The target is the archaeal large ribosomal subunit protein eL14, or possibly one domain of it, and the binder is a 119-residue nanobody. All structures and binding outcomes described here are predicted, not measured.

Target sequence: MSAIEIGRVCVKTKGREAGKRCVVVDIIDKNFVIASGPKELTGIKRRRVNINHLEPTEEKINIKRNTTDEEIRELLEKEEKKT

Starting nanobody: QVQLVESGGGLVQAGGSLRLSCGASGTPYGPLRMGWYRQASGKQRELVASITLSGNTDYADSVKGRFTISRDNAKNTVYLQMNSLKPEDTAVYYCKARSFAGRPATDYWGQGTQVTVSS

In silico complex, binder last:
């Protein structure tokens, strides 16, 4: 199954943002990551998130640690394009 | 849920112009991509134009130079300016938006607006 790793698209499972998608942008430790929606796309601001509150999806984008929200948005737009 | 409402269709003579609008409601977040598709009677739905949140556009070859897509990200509204219309442009025009926010990423479609170009 899909792992929680840099570039993984996940779904928040707790809190007001439950059901919203975000991208893992950094791994802090075994319990926490940094994730971003980005805010313009999902409402989830770049912030620390408990790994147990994330459900990984099969979708992953190829990014480096701490890639900017603008770059993430551009990559997501490219991955979503269909003709 | 996200709802798309098209407007601006109608009957126009060949060589004329129309401007279609499509507003996305039910989400505070910008759709990753918005666009227009059309379906003529007896044919499959085809892409006419699309535009991303960043402003990158794509057009069908048959409309390049005549149609212009734009979007207002503050209103989550997409527009299609259709100039030099031809009878072949007659179709139902559908707005589409792709949201990244929910599980899963979801395509939303409008109800369609008829465009009829008479000779």
């Amino acid at each position: 199954m899909s792992a929680i790793e840099i570039g993984r698209v996940c779904v928040k499972t707790k809190g007001r943002e439950a059901g919203k998608r975000c991208v893992v942008v950094d791994i802090i430790d075994k319990n926490f990551v940094i994730a971003s929606g980005p805010k313009e796309l999902t409402g989830i601001k770049r912030r620390r998130v408990n790994i147990n509150h994330l459900e990984p999806t099969e979708e992953k984008i190829n990014i480096k640690r701490n890639t900017t929200d603008e770059e993430i948005r551009e990559l997501l737009e490219k991955e979503e394009k269909k003709t | 849920q996200v709802q798309l409402v098209e407007s601006g269709g109608g009957l126009v003579q060949a060589g004329g112009s129309l401007r279609l609008s499509c507003g996305a409601s039910g989400t505070p977040y910008g759709p990753l991509r918005m666009g227009w598709y059309r379906q003529a009677s007896g044919k499959q739905r085809e892409l006419v134009a699309s535009i991303t949140l960043s402003g990158n556009t794509d057009y069908a070859d048959s409309v390049k130079g005549r149609f212009t897509i734009s979007r207002d990200n503050a209103k989550n509204t997409v527009y299609l300016q259709m100039n030099s219309l031809k009878p072949e442009d007659t179709a139902v025009y559908y707005c589409k938006a792709r949201s990244f926010a929910g599980r899963p990423a979801t395509d939303y479609w409008g109800q369609g607006t008829q465009v009829t170009v008479s000779s």

Numbering is sequential along each chain and follows no antibody scheme. The site spans the target's strand residues around Lys20 and Arg21, a helical segment containing Glu40, Leu41 and Thr42, and a helix carrying Arg73, Leu76, Glu77, Glu80 and Lys81. Each mutant is made from, and compared with, the best design so far.

Applied to the starting design, arginine 33 to aspartate is predicted to disfavor binding and is dropped. This CDR1 arginine hydrogen-bonds to the backbone of target Glu77 and rests against Lys81. The mutant cannot be placed reliably, but a short acid plausibly suits this glutamate-rich helix poorly.

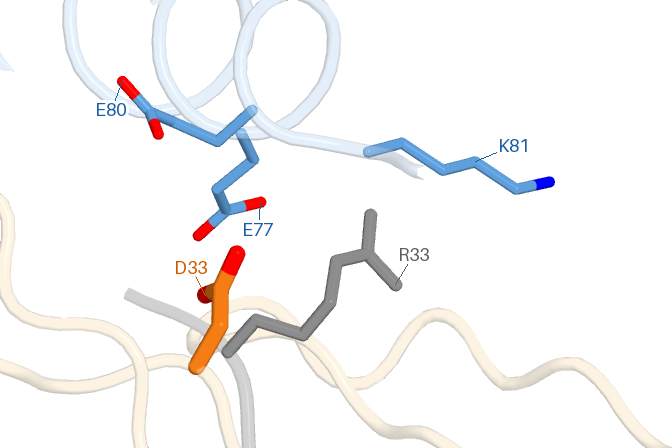
Arginine 33 to aspartate, overlaid on the earlier pose, with the old side chain gray, the new one orange and target Glu77, Glu80 and Lys81 blue. Throughout, dashed lines are the polar contacts of just the one model drawn; a bond that most other predictions lack is treated as absent in the text.

Within CDR2, changing serine 54 to glutamine decreases predicted affinity, so serine stays. It hydrogen-bonds to target Glu77 through both backbone and hydroxyl. A longer amide may not reproduce that geometry, although the mutant's position is too uncertain to tell.

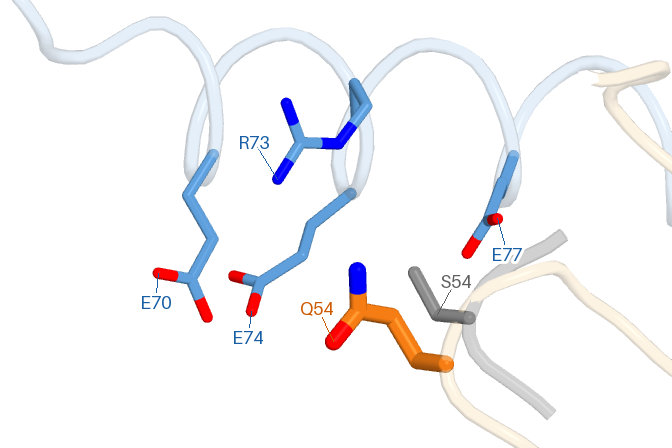
Serine 54 to glutamine, with target Arg73, Glu74 and Glu77.

Leucine 32 to arginine seems to hurt modelled binding and is discarded. The CDR1 leucine sits among target Leu41, Leu76, Glu77 and Glu80. No dependable complex emerges for arginine, whose charge may be costly to bury in this partly hydrophobic space.

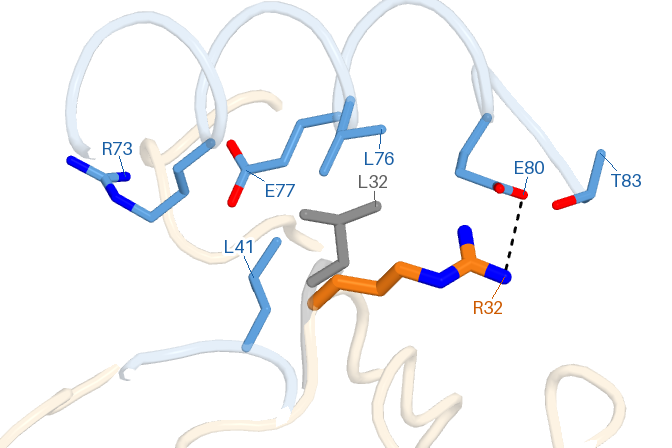
Leucine 32 to arginine, with target Leu41, Leu76, Glu77 and Glu80.

The serine 54 to tyrosine mutant is expected to bind less strongly and is not kept. Its contacts are unresolved, but a hydroxyl at the end of a ring is unlikely to replace serine's close bond to target Glu77.

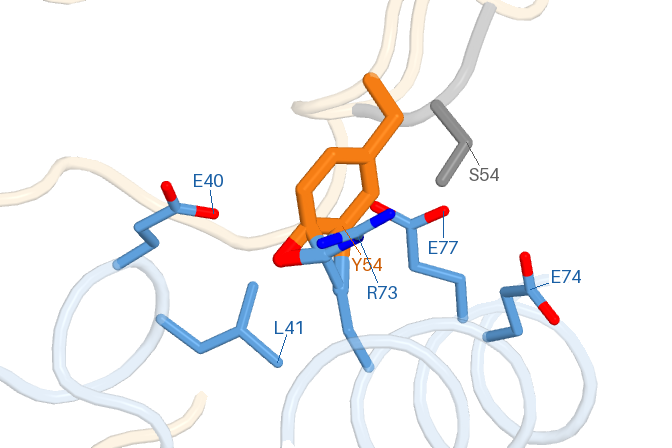
Serine 54 to tyrosine, with target Arg73, Glu74 and Glu77.

Applied to the best design so far, alanine 101 to tryptophan is computed to be about neutral, and alanine is retained. Either residue at this CDR3 position touches target Thr42 and pairs backbone to backbone with Arg21. The indole finds no new partner, and a gained contact between binder Leu53 and target Glu40 brings no evident benefit.

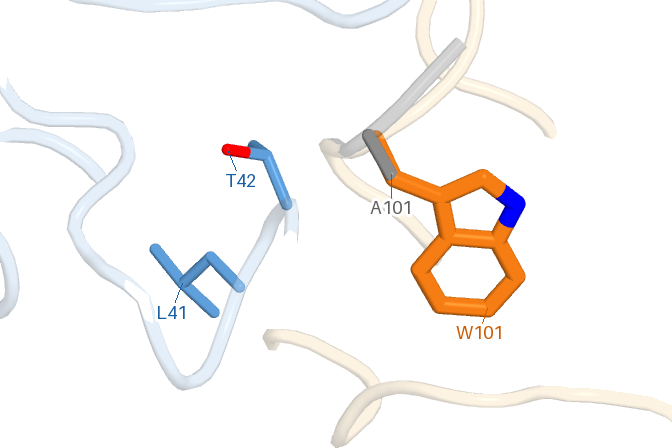
Alanine 101 to tryptophan, with target Leu41 and Thr42.

Within the binder, changing serine 54 to lysine lowers predicted affinity and is rejected. The charge complements target Glu77, but a long, flexible chain may be a poor substitute for the hydroxyl bonded there. No trustworthy arrangement is available to confirm this.

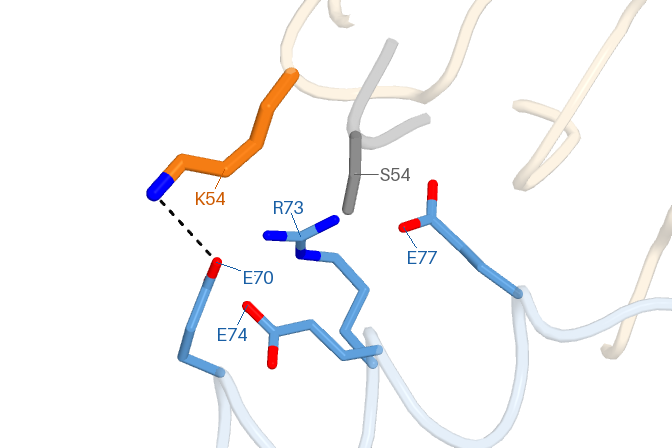
Serine 54 to lysine, with target Glu70, Glu74 and Glu77.

Arginine 98 to histidine appears to help modelled binding greatly and is carried forward. The CDR3 arginine lies against target Glu80 and forms a salt bridge with it, whereas histidine keeps only the packing. The contacts do not explain the gain, though a more compact residue may be easier to accommodate.

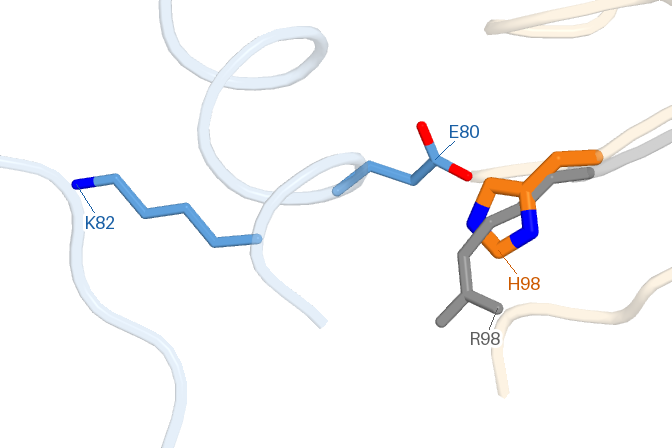
Arginine 98 to histidine, with target Glu80 and Lys82.

The glycine 30 to alanine mutant is predicted to bind more strongly and becomes the best design so far. The main-chain hydrogen bond to target Glu40 is unchanged. Because alanine allows fewer conformations than glycine, it may steady CDR1 in its bound shape.

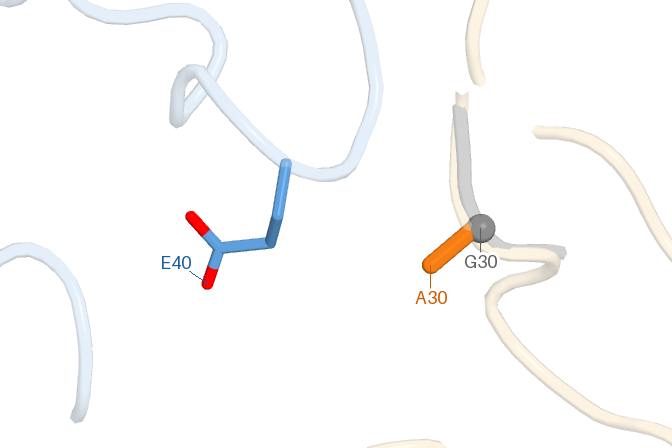
Glycine 30 to alanine, with target Glu40.

Applied to that design, alanine 101 to threonine favors computed binding and is adopted. Threonine preserves the backbone pairing with target Arg21, adds contact with Lys20 and hydrogen-bonds to the backbone of Leu41. These additions, which tryptophan does not supply, presumably outweigh the loss of a hydrogen bond that binder Ser54 makes to target Arg73 in the preceding design.

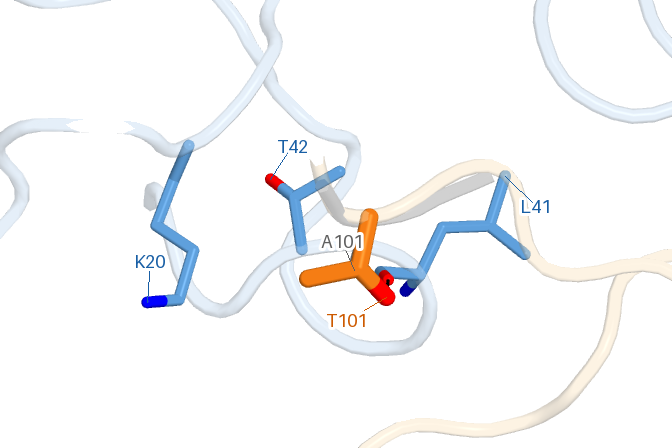
Alanine 101 to threonine, with target Lys20, Leu41 and Thr42.

Within CDR1, changing leucine 32 to phenylalanine sharply decreases predicted affinity, and leucine remains. As with arginine, no reliable binding mode is found. Both results suggest that the space beside target Leu41 and Leu76 fits leucine but not larger residues, even hydrophobic ones.

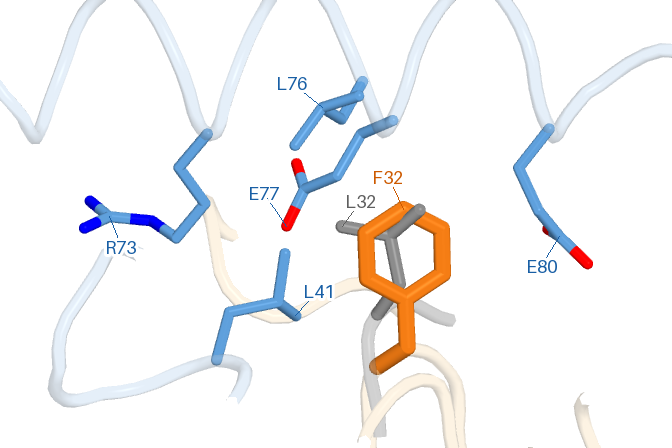
Leucine 32 to phenylalanine, with target Leu41, Leu76, Glu77 and Glu80.

Leucine 53 to glutamate seems to hurt modelled binding badly and is set aside. This CDR2 leucine leans on target Leu41 and Arg73 while its backbone bonds to Glu77. The mutant's placement is uncertain, but glutamate would trade nonpolar packing for a negative charge near that acid.

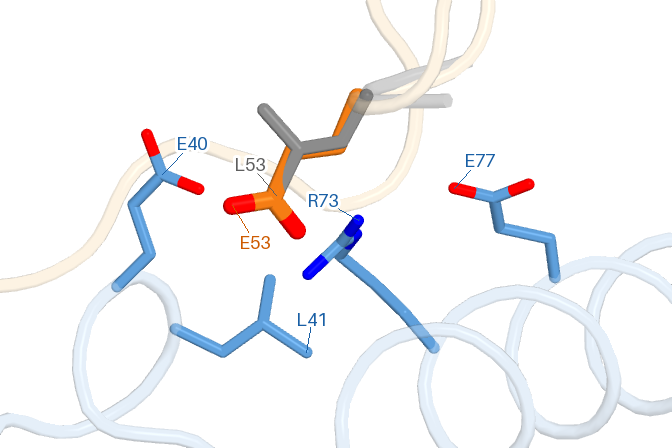
Leucine 53 to glutamate, overlaid on the earlier pose, with target Glu40, Leu41, Arg73 and Glu77.

The mutant combining glycine 102 to glutamate with alanine 105 to proline is expected to bind more strongly, and both CDR3 edits are kept. Glutamate retains the backbone hydrogen bond to target Arg21 and adds packing and a salt bridge with Lys20. Proline settles against target Arg21, which alanine only grazes, while binder Thr101 loses contact with target Thr42. Either edit could supply the gain, since neither is tested alone.

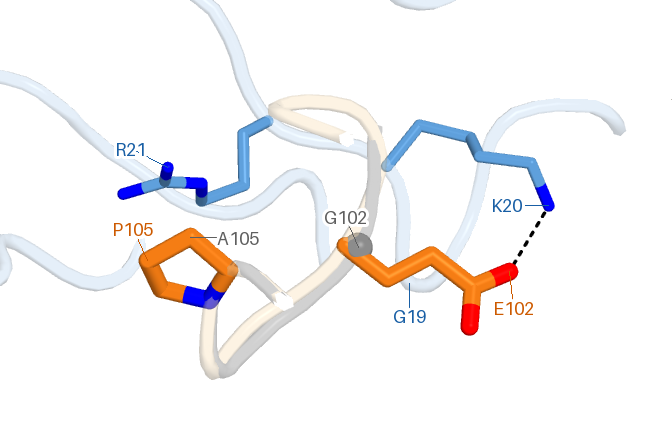
Glycine 102 to glutamate and alanine 105 to proline, with target Gly19, Lys20 and Arg21.

Applied to the best design so far, serine 54 to leucine disfavors predicted binding and is dropped. Leucine keeps the backbone bond and touches target Arg73, Glu74 and Glu77, but gives up the hydroxyl bond. Binder Arg33 also loses its bond to target Glu77, and binder Asp58 its salt bridge with target Lys81. Added packing apparently cannot repay these polar losses.

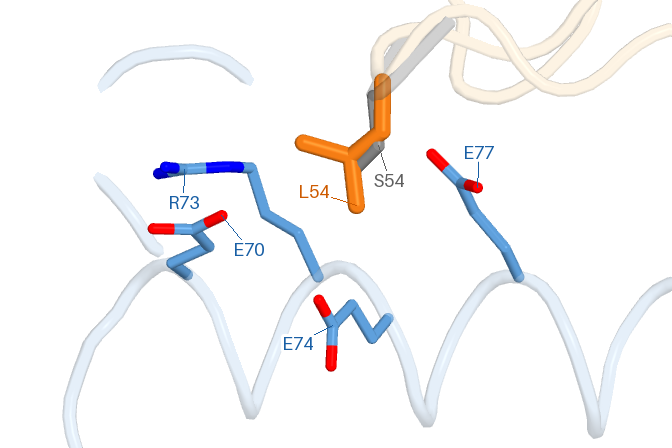
Serine 54 to leucine, with target Arg73, Glu74 and Glu77.

Within the binder, changing alanine 30 to isoleucine together with serine 54 to tyrosine greatly decreases computed affinity, and neither is retained. Both keep their backbone bonds, and isoleucine adds contact with target Glu40. Tyrosine exchanges the side-chain bond to target Glu77 for one to Glu70 and lies against Glu70 and Glu74, while binder Glu102 loses its backbone bond to target Arg21. The earlier tyrosine result implicates position 54, but isoleucine's share is unknown.

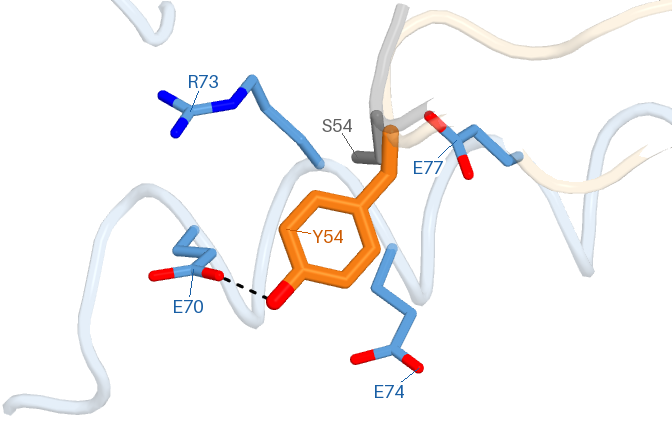
Serine 54 to tyrosine in the double mutant, with target Glu70, Glu74 and Glu77.

Serine 54 to lysine, now on the current background, appears to hurt modelled binding severely and is discarded. Only the backbone bond to target Glu77 survives, and lysine forms no salt bridge in return. This supports the inference that the short hydroxyl matters more than complementary charge.

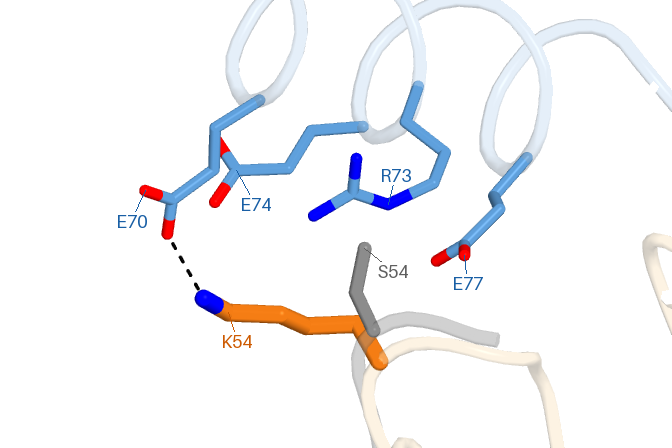
Serine 54 to lysine, with target Glu70, Arg73, Glu74 and Glu77.

The mutant pairing leucine 53 to tyrosine with glutamate 102 to proline is predicted to bind far less strongly and is not kept. Tyrosine preserves leucine's contacts and adds target Glu40. Proline, lacking both charge and an amide hydrogen, forfeits the salt bridge to target Lys20 and the bond to Arg21, merely brushing Gly19 and Arg21. Binder Thr101 shifts its packing from target Lys20 to Thr42 and swaps its backbone pairing with Arg21 for a side-chain bond. Binder Tyr29 gains a hydrogen bond to target Lys20, while binder Asp58 loses its bridge to target Lys81. Disruption of CDR3 is a plausible cause, although the edits cannot be separated.

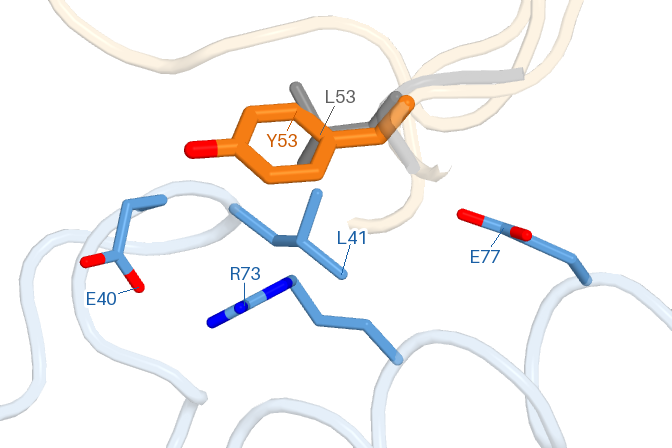
Leucine 53 to tyrosine, with target Glu40, Leu41, Arg73 and Glu77.

The best design overall carries glycine 30 to alanine, arginine 98 to histidine, alanine 101 to threonine, glycine 102 to glutamate and alanine 105 to proline. It is predicted to bind far better than the starting nanobody, and its interface is modelled with confidence.

Final sequence: QVQLVESGGGLVQAGGSLRLSCGASGTPYAPLRMGWYRQASGKQRELVASITLSGNTDYADSVKGRFTISRDNAKNTVYLQMNSLKPEDTAVYYCKAHSFTERPPTDYWGQGTQVTVSS

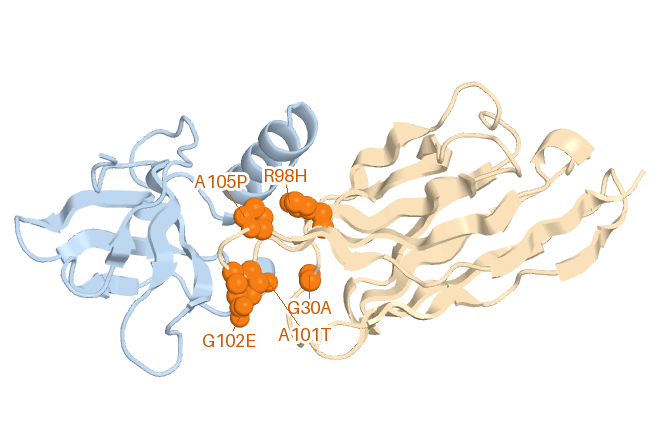
The final complex, with the target pale blue, the binder pale orange and side chains that differ from the start as orange spheres.

Along the target's Glu77 helix, the predictions favor closely fitting side chains: leucines at binder positions 32 and 53, histidine rather than arginine at 98, and serine at 54, which joins binder Thr52 in bonding to target Glu77. Binder Arg33 and Asp58 pair with target Glu80 and Lys81, respectively. The predictions disfavor larger residues at 32, acids at 33 or 53, and every replacement tried at 54, even those that add contacts.

Across the rest of the site, the predictions favor alanine at binder position 30, threonine at 101, and glutamate at 102 together with proline at 105, with the backbone bonds to target Glu40 and Arg21 intact. Proline at 102 is suspect, though tested only in combination. The binder's aromatic Tyr29 and Phe100 cover target Leu41 and Thr42, and its Arg103 pairs with target Glu55; these positions are never edited, so their importance rests on modelled contacts alone.